# An antibody Fv against a Bacillaceae group-specific protein

The binder covered a largely helical surface of a group-specific protein from Bacillaceae. That surface comprised a lysine-bearing stretch leading into exposed aromatic residues, an acidic helix running into a loop, and a basic patch.

Target: MANLKDKFTVQDTKELNKRLNRIFYDVTHANTRKTVGVTELQLLGVIDHLCRVSGMLCDMVEQQLEGHIETFDPHSYIEKKLRTAENGISNFLKVKKINLD

Starting Fv: VH: EVQLQQSGAELVRPGALVKLSCKASGFNFSTLNIHWVKQRPEQGLELIGWIDIRNGSIIYDPKFQDKASITADTSSNTAYLQLSSLTSEDTAVYYCARERSFSLRYWGQGTTLTVSS VL: DIKMTQSPSSMSASLGESVTITCKASRDAAERISWYQQKPWKSPKTLIYYAEVLKDGVPSRFSGSGSGQDYSLTISSLESDDTATYYCLQSDDDSATFGSGTKLELK

This is the structural model for those sequences.
Amino acid sequence: MANLKDKFTVQDTKELNKRLNRIFYDVTHANTRKTVGVTELQLLGVIDHLCRVSGMLCDMVEQQLEGHIETFDPHSYIEKKLRTAENGISNFLKVKKINLD
Amino acid sequence: EVQLQQSGAELVRPGALVKLSCKASGFNFSTLNIHWVKQRPEQGLELIGWIDIRNGSIIYDPKFQDKASITADTSSNTAYLQLSSLTSEDTAVYYCARERSFSLRYWGQGTTLTVSS
Amino acid sequence: DIKMTQSPSSMSASLGESVTITCKASRDAAERISWYQQKPWKSPKTLIYYAEVLKDGVPSRFSGSGSGQDYSLTISSLESDDTATYYCLQSDDDSATFGSGTKLELK
């Protein structure tokens, strides 16, 4: 039976999380530079929250690989951030008058 | 289980040198980031610095750059904090802590250092 | 480089009250904020990380919030066991800075 330790190392998850945190950091600071329009801010917000979802997933994989779960309710955190990203993309589509139905 | 076990209390004279230890057990030491934190009696917490054991990089808070030396030994799963030219200002409890994703997730029990003439 | 302004430095509150402790960063902390509880003669205990994520085993009456430069820790329905000093920490790739602490006492 394949084990998660056969597919990922702790070092792999740390490197992935570092890359996600860099994207997240850059997006957060671009938002403060006031260089973009409203719809670009909406998309930056979506990217921001998807990076937070992915970062928590990487953190959880790392915890699992180490055999010690530290996080009380990672699902609630992920749900909250993902819902914010979904709302952000929905608002972007509405402003751009794009209907995907 | 993750555990950080620190060395015992130290009583030393001014001008001396001391080396404090923090032994990690229950995880892969080579992937850890170990922070060192100082707390003077009835004072707050101060970062001294950290070592990222994965790549060997070391960061010092500027206040401790000429006071502290952080090392690690992967063969014994132990991180070290060396303090030189000790004065009464170095009397404190020293903690090691394991960092993950910008937070200190596990703490050692602390080592009390007393510098007394 | 980041300065952390923690307030208040001390406070008194009654059992069952709700209290809020704040930390303000000198620049956007990107929610890289964690909160710690320390009782006399004890190691700090980690409560919250990512500004709002509760560590397993911490009572749910503790909660964290904030974004940008402004962060807070809220303790609802205070219990006698909550008497302690609380610290925030902001971490970056090359620095980490503790707040000065908030001593919480029950009336």

All structures and statements about binding here came from computation, not experiment. Binder residues carry a VH or VL prefix, target residues carry none, and numbering is sequential along each chain. Each trial was built on, and compared with, the best design so far.

## The acidic helix, its loop and the interface rim

Trial 1 combined VH R100N, VH Y106T and VL K55R. VH R100 had formed salt bridges with E62, E66 and E70, while the other two residues lay against E70. The variant's predicted affinity was lower. VH N100 made only hydrogen bonds and VH T106 lost contact, which probably outweighed the new salt bridge from VL R55 to E70.

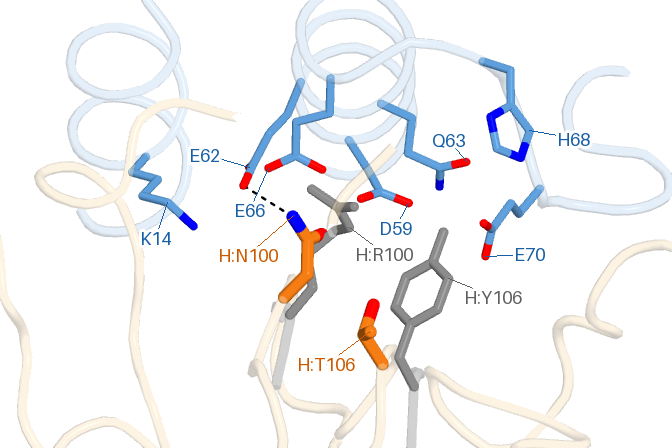
VH R100N and VH Y106T near E62, E66 and E70, with old side chains gray, new ones orange and target residues blue. In every panel, a dashed line is a polar contact in that particular model; some don't hold up in repeat predictions, and the text doesn't count them.

Trial 2 made VH Y106R, VL R32S and VL K55R. The tyrosine had packed against and hydrogen-bonded to E70, VL K55 also touched E70, and VL R32 grazed N21 and Y25. Introducing these edits decreased the predicted affinity. Both new arginines paired with E70, while VL S32 made no lasting contact. Extra charge may have been a poor substitute for the ring.

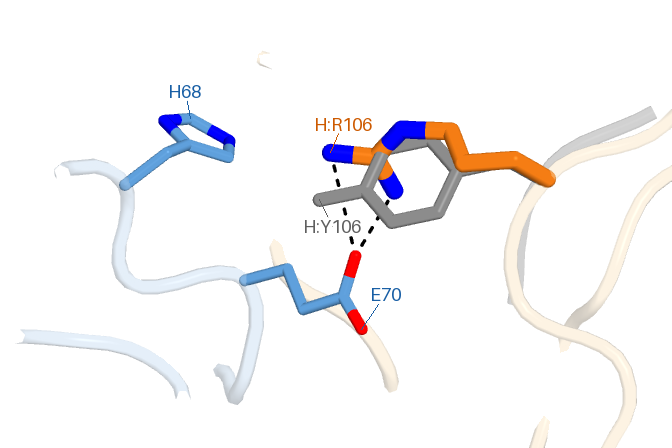
VH Y106R beside H68 and E70.

Trial 3 brought VH N28Q, VL D56E and VL D93F. Of the old residues, only VL D56 had steady contacts, with E70 and F72. With these edits, the computed affinity rose, and all were kept. VL E56 preserved those contacts, VH Q28 brushed V10, and VL F93 packed against N21, R22 and Y25, plausibly burying new surface.

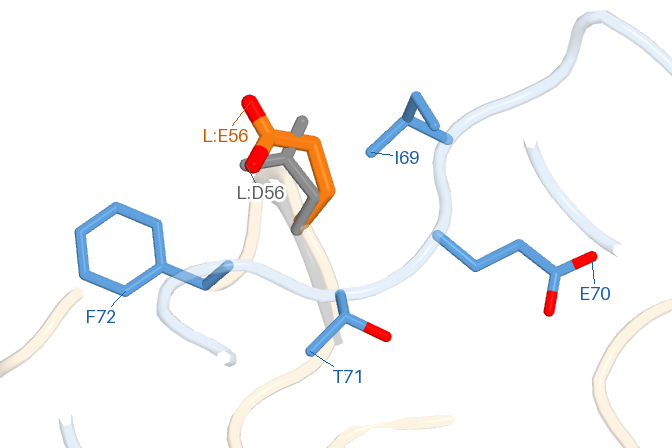
VL D56E beside E70, T71 and F72.

Trial 4 reversed one edit with VL E56D, at a residue bonded backbone to backbone with E70. Predicted affinity was similar, and the glutamate stayed. The contacts were unchanged, as suits a main-chain bond, suggesting that the preceding gain came from the other edits.

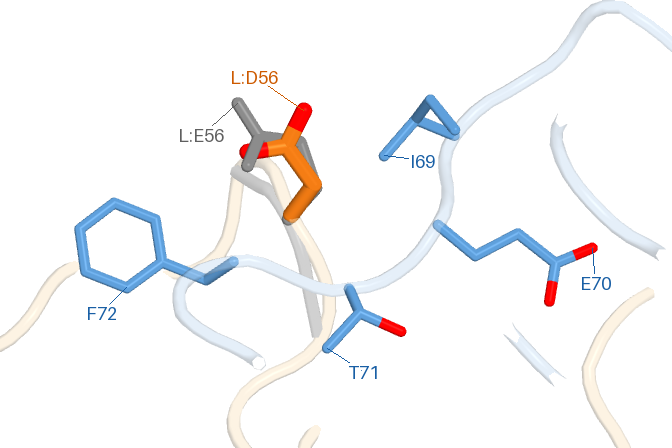
VL E56D beside E70 and F72.

Trial 5 joined VH Q28I and VH T31A, both at positions near V10, with VH R100Y at the arginine bridging three glutamates. For predicted binding, the set was harmful. VH I28 and VH A31 packed against V10, but VH Y100 could not form salt bridges, and VH R105 lost E70. Weaker charge pairing was the likely cause.

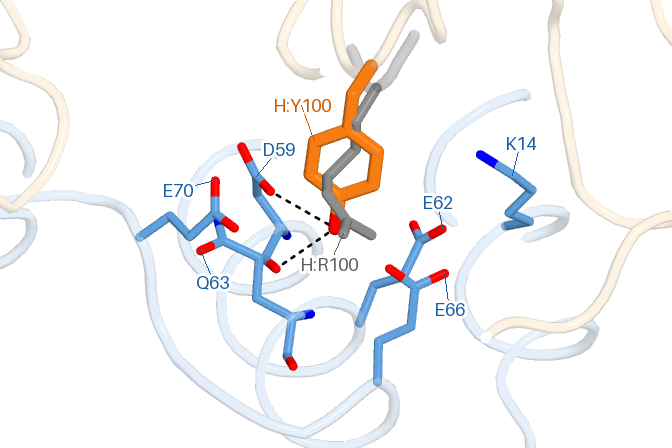
VH R100Y among E62, Q63, E66 and E70.

Trial 6 tested VH R98K, where arginine paired with E62 and E66 but lay near the like-charged K14. The modelled affinity appeared unchanged, and the edit was not kept. Lysine paired only with E66 but no longer crowded K14, effects that perhaps cancelled.

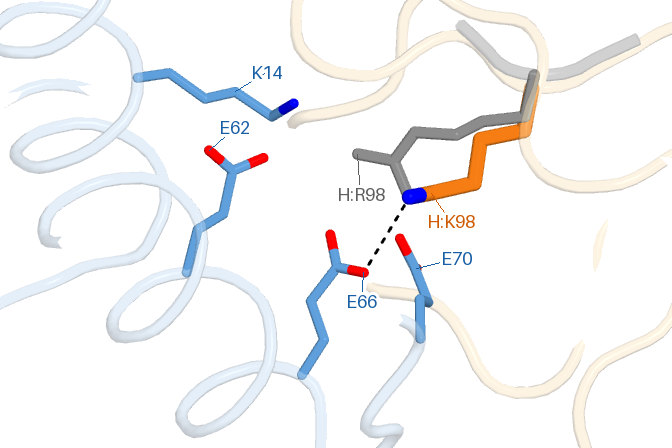
VH R98K near K14, E62 and E66.

## The lysine-bearing helix and the basic patch

Trial 7 made VH T31S, at a threonine resting on V10, Q11 and K14. Introducing serine left the predicted affinity about the same, and threonine stayed. Serine still touched V10 and made a backbone hydrogen bond to K14, so the methyl group seemed dispensable.

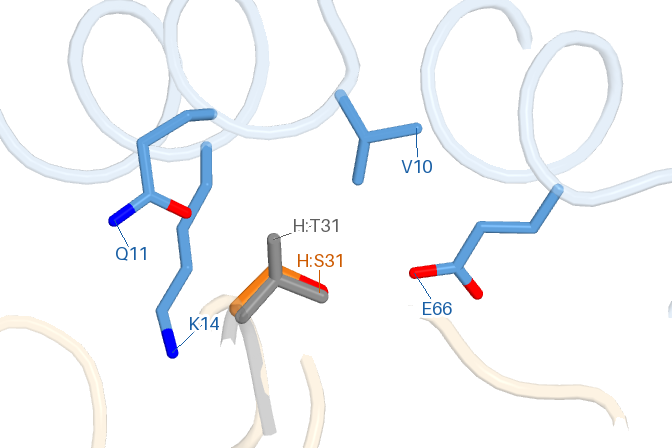
VH T31S beside V10, Q11 and K14.

Trial 8 applied VH N33E to a residue without steady target contact. With glutamate introduced, the predicted affinity rose, and the edit was carried forward. VH E33 formed a salt bridge with K18, probably supplying a countercharge that this lysine had lacked.

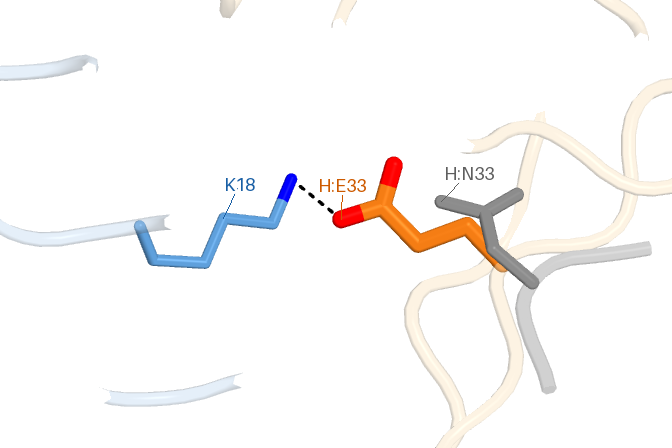
VH N33E beside K18.

Trial 9 combined VH E33S, VH F102E and VL E31Q. The old residues had respectively paired with K18, packed against N21, and paired with R52 and K81. This variant's computed affinity was lower. VH S33 lost K18, VH E102 scarcely reached N21, and VL Q31 replaced salt bridges with hydrogen bonds. Any of these losses could have contributed.

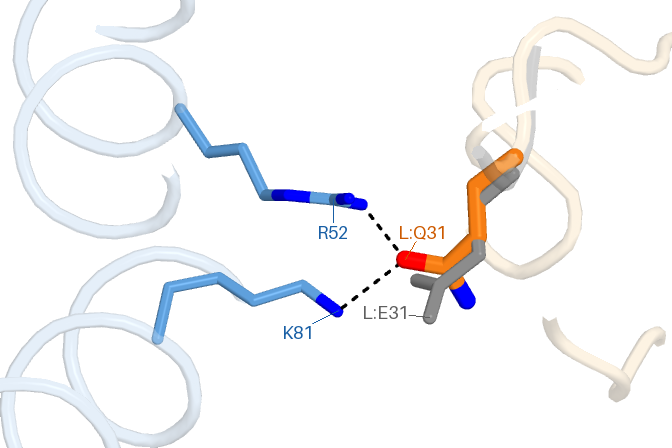
VL E31Q between R52 and K81.

Trial 10 made VH R100K, VL R32F and VL F93L. VH R100 by then bridged D59, E62, E66 and E70, VL R32 touched F24 and T28, and VL F93 covered N21, R22 and Y25. The combination was predicted to harm binding. VH K100 lost the E62 salt bridge, VL F32 the T28 hydrogen bond and VL L93 the N21 contact, so small losses may have accumulated.

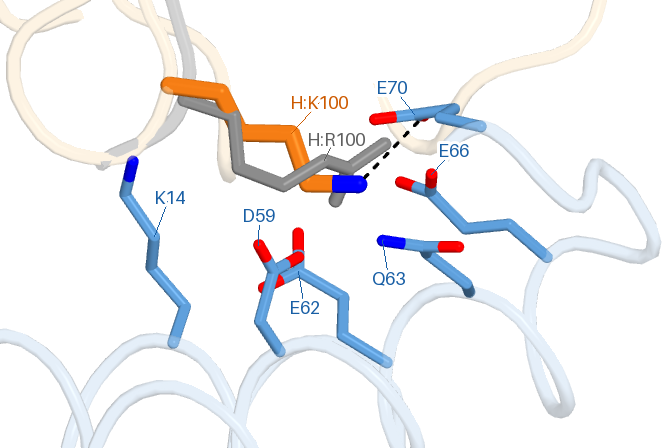
VH R100K among D59, E62, E66 and E70.

Trial 11 introduced VH S30T, VL A30D and VL E52W. The serine had grazed Q11, the alanine touched F24 and T28, and the glutamate paired with K80 and K81. Predicted affinity seemed the same, and none was retained. VL W52 still packed against Y77 and K80, and VL D30 hydrogen-bonded to T28. The lost salt bridges were either offset or of little value.

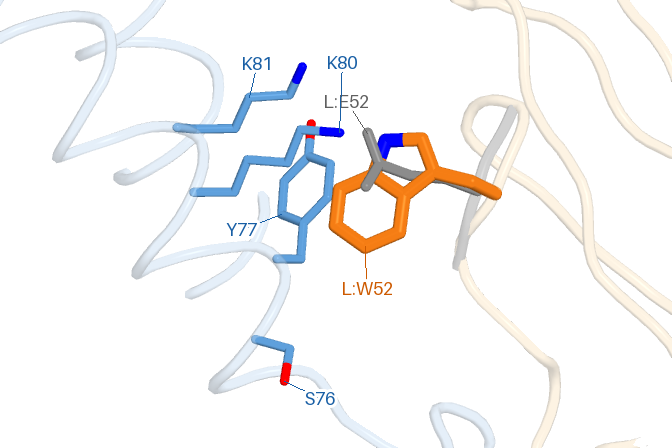
VL E52W beside Y77, K80 and K81.

## The aromatic surfaces and their polar borders

Trial 12 combined VH R54T, VL Y50F and VL K55R. VH R54 had sat near the like-charged K18, VL Y50 packed against M56 and Y77, and VL K55 skimmed E70 and F72. Introducing the three increased the predicted affinity, and all were kept. VH T54 hydrogen-bonded to K18, which also gained a salt bridge from VH D52. VL F50 retained its packing, and VL R55 lay against E70. Relief of repulsion at K18 was a plausible reason, though no edit was isolated.

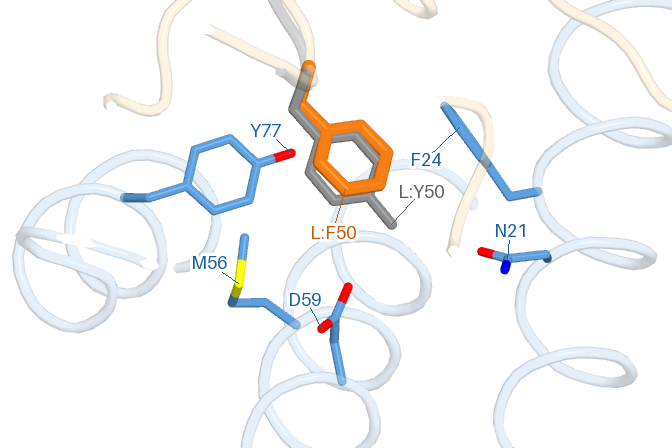
VL Y50F beside M56, D59 and Y77.

Trial 13 made VL E31Y, VL F50Y and VL F93W. The glutamate had bridged R52 and K81, while the rings lay on M56 and Y77 and on N21, R22 and Y25, respectively. With these edits, the computed affinity fell sharply. VL Y31 lost both salt bridges, a likely contributor. VL Y50 exchanged Y77 for a hydrogen bond to D59, and VL W93 kept the same partners.

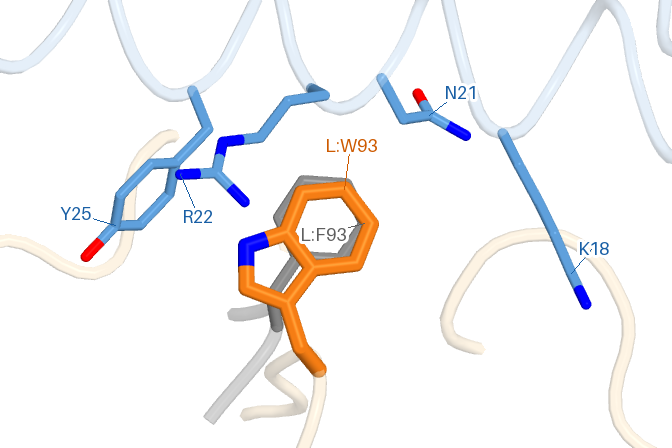
VL F93W beside N21, R22 and Y25.

Trial 14 tested VL Y49F, at a framework tyrosine that packed against and hydrogen-bonded to T71. Predicted affinity was similar, and tyrosine stayed. The ring still touched T71, implying that the hydroxyl added little.

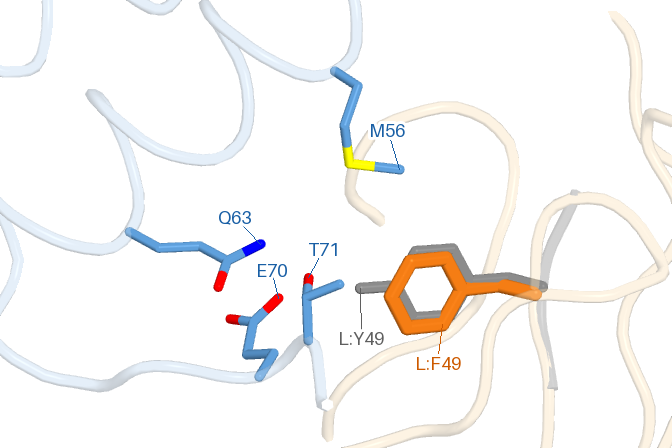
VL Y49F beside T71.

Trial 15 joined VH S30M, VH S101Y and VL R55G. VH S30 had grazed Q11, VH S101 hydrogen-bonded to N17, N21 and D59, and VL R55 touched E70. For modelled binding, these edits were detrimental. VH Y101 packed widely but gave up those hydrogen bonds, and VL G55 nearly lost E70. Neighbouring contacts also disappeared, perhaps displaced by the bulky ring.

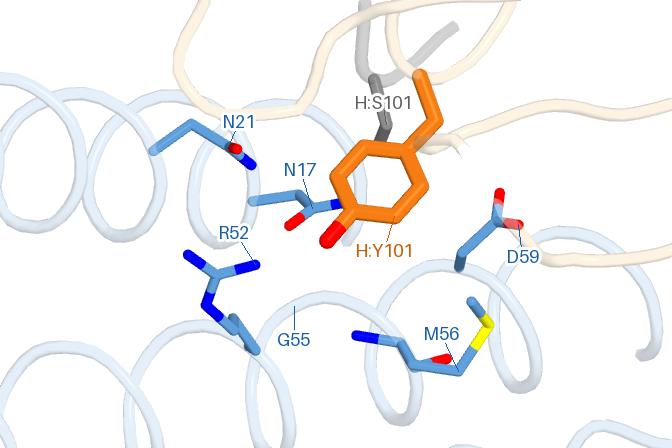
VH S101Y among N17, N21, M56 and D59.

Trial 16 made VL E52S, where glutamate touched Y77 and paired with K80 and K81. The predicted affinity appeared unchanged, and glutamate was retained. Serine merely brushed Y77. As with tryptophan, losing these salt bridges cost little, possibly because they were exposed to water.

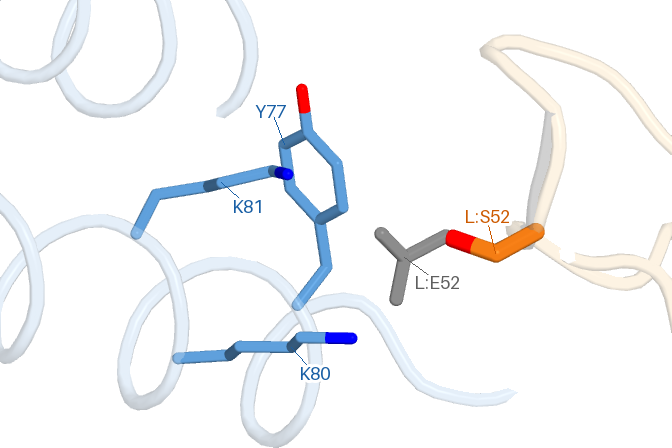
VL E52S near Y77, K80 and K81.

Trial 17 combined VH T31I, VH F102H and VL E31R. The old residues had respectively touched V10, Q11 and K14, packed against N21 and F24, and bridged R52 and K81. Introducing them greatly decreased the predicted affinity. VH I31 stayed in contact, VH H102 hardly reached N21, and VL R31 placed a positive charge beside R52 and K81, where repulsion was likely.

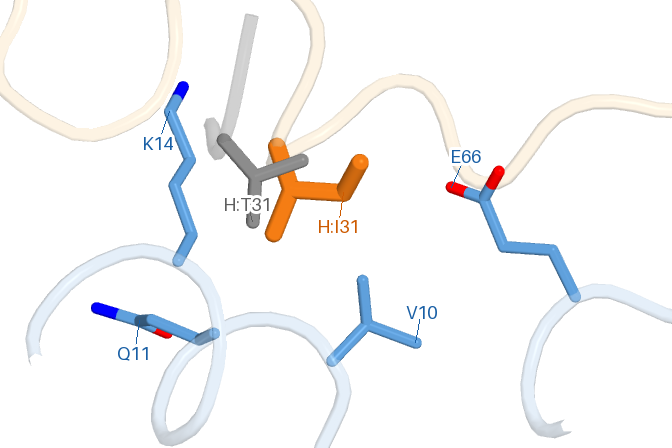
VH T31I beside V10, Q11 and K14.

Trial 18 made VH E99D, VL E56D and VL F93E, at residues that respectively grazed K14, bonded to E70, and covered N21, R22 and Y25. With these edits, the computed affinity fell. VH D99 had no steady contact, VL D56 behaved as before, and VL E93 only skimmed N21. Losing the ring was the most plausible cause.

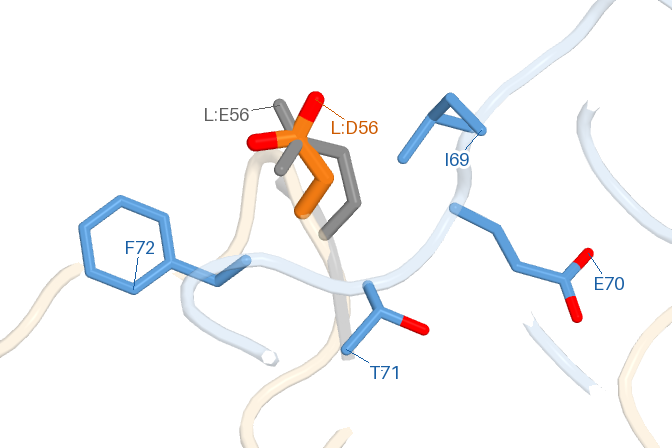
VL E56D beside E70 and F72.

## What the target favored

The best design overall came from trial 12, and its predicted affinity far exceeded that of the starting Fv. It carried VH N28Q, N33E and R54T, and VL Y50F, K55R, D56E and D93F.

Final Fv: VH: EVQLQQSGAELVRPGALVKLSCKASGFQFSTLEIHWVKQRPEQGLELIGWIDITNGSIIYDPKFQDKASITADTSSNTAYLQLSSLTSEDTAVYYCARERSFSLRYWGQGTTLTVSS VL: DIKMTQSPSSMSASLGESVTITCKASRDAAERISWYQQKPWKSPKTLIYFAEVLREGVPSRFSGSGSGQDYSLTISSLESDDTATYYCLQSDFDSATFGSGTKLELK

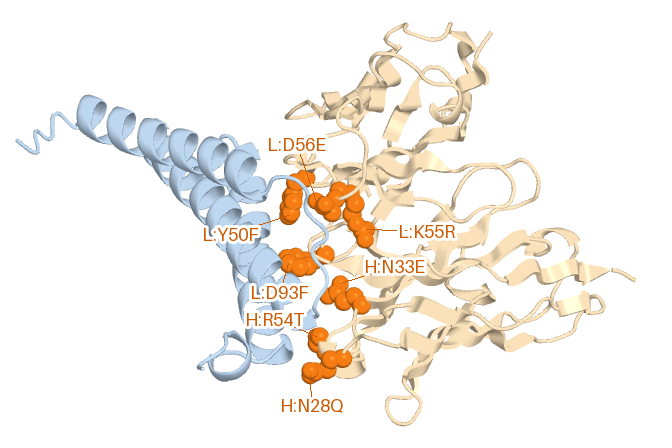
The final complex, with the target pale blue, the binder pale orange and side chains that differ from the start as orange spheres.

The predictions favored matching charge patch by patch. The acidic D59, E62, E66 and E70 suited arginines at VH 100 and VH 105, while VH 98 also accepted lysine. R52 and K81 suited glutamate at VL 31. K18 suited acidic or neutral polar partners at VH 33, VH 52 and VH 54, although in the final model its salt bridge came from VH D52 rather than VH E33.

The models also favored phenylalanine at VL 93 and VH 102 over the surface from N21 to Y25, and at VL 50 against M56 and Y77. They preferred tyrosine at VH 106 and a small hydrogen-bonding residue at VH 101. VL 54 and VL 56 held the target's loop through backbone hydrogen bonds, while VH 31, VL 49 and VL 52 tolerated the single edits tried.

The changes to avoid, inferred mostly from combined edits, were positive charge near K18, R52 or K81, loss of arginine at VH 100 or glutamate at VL 31, bulk at VH 101, and smaller or charged replacements for the rings at VL 93, VH 102 and VH 106.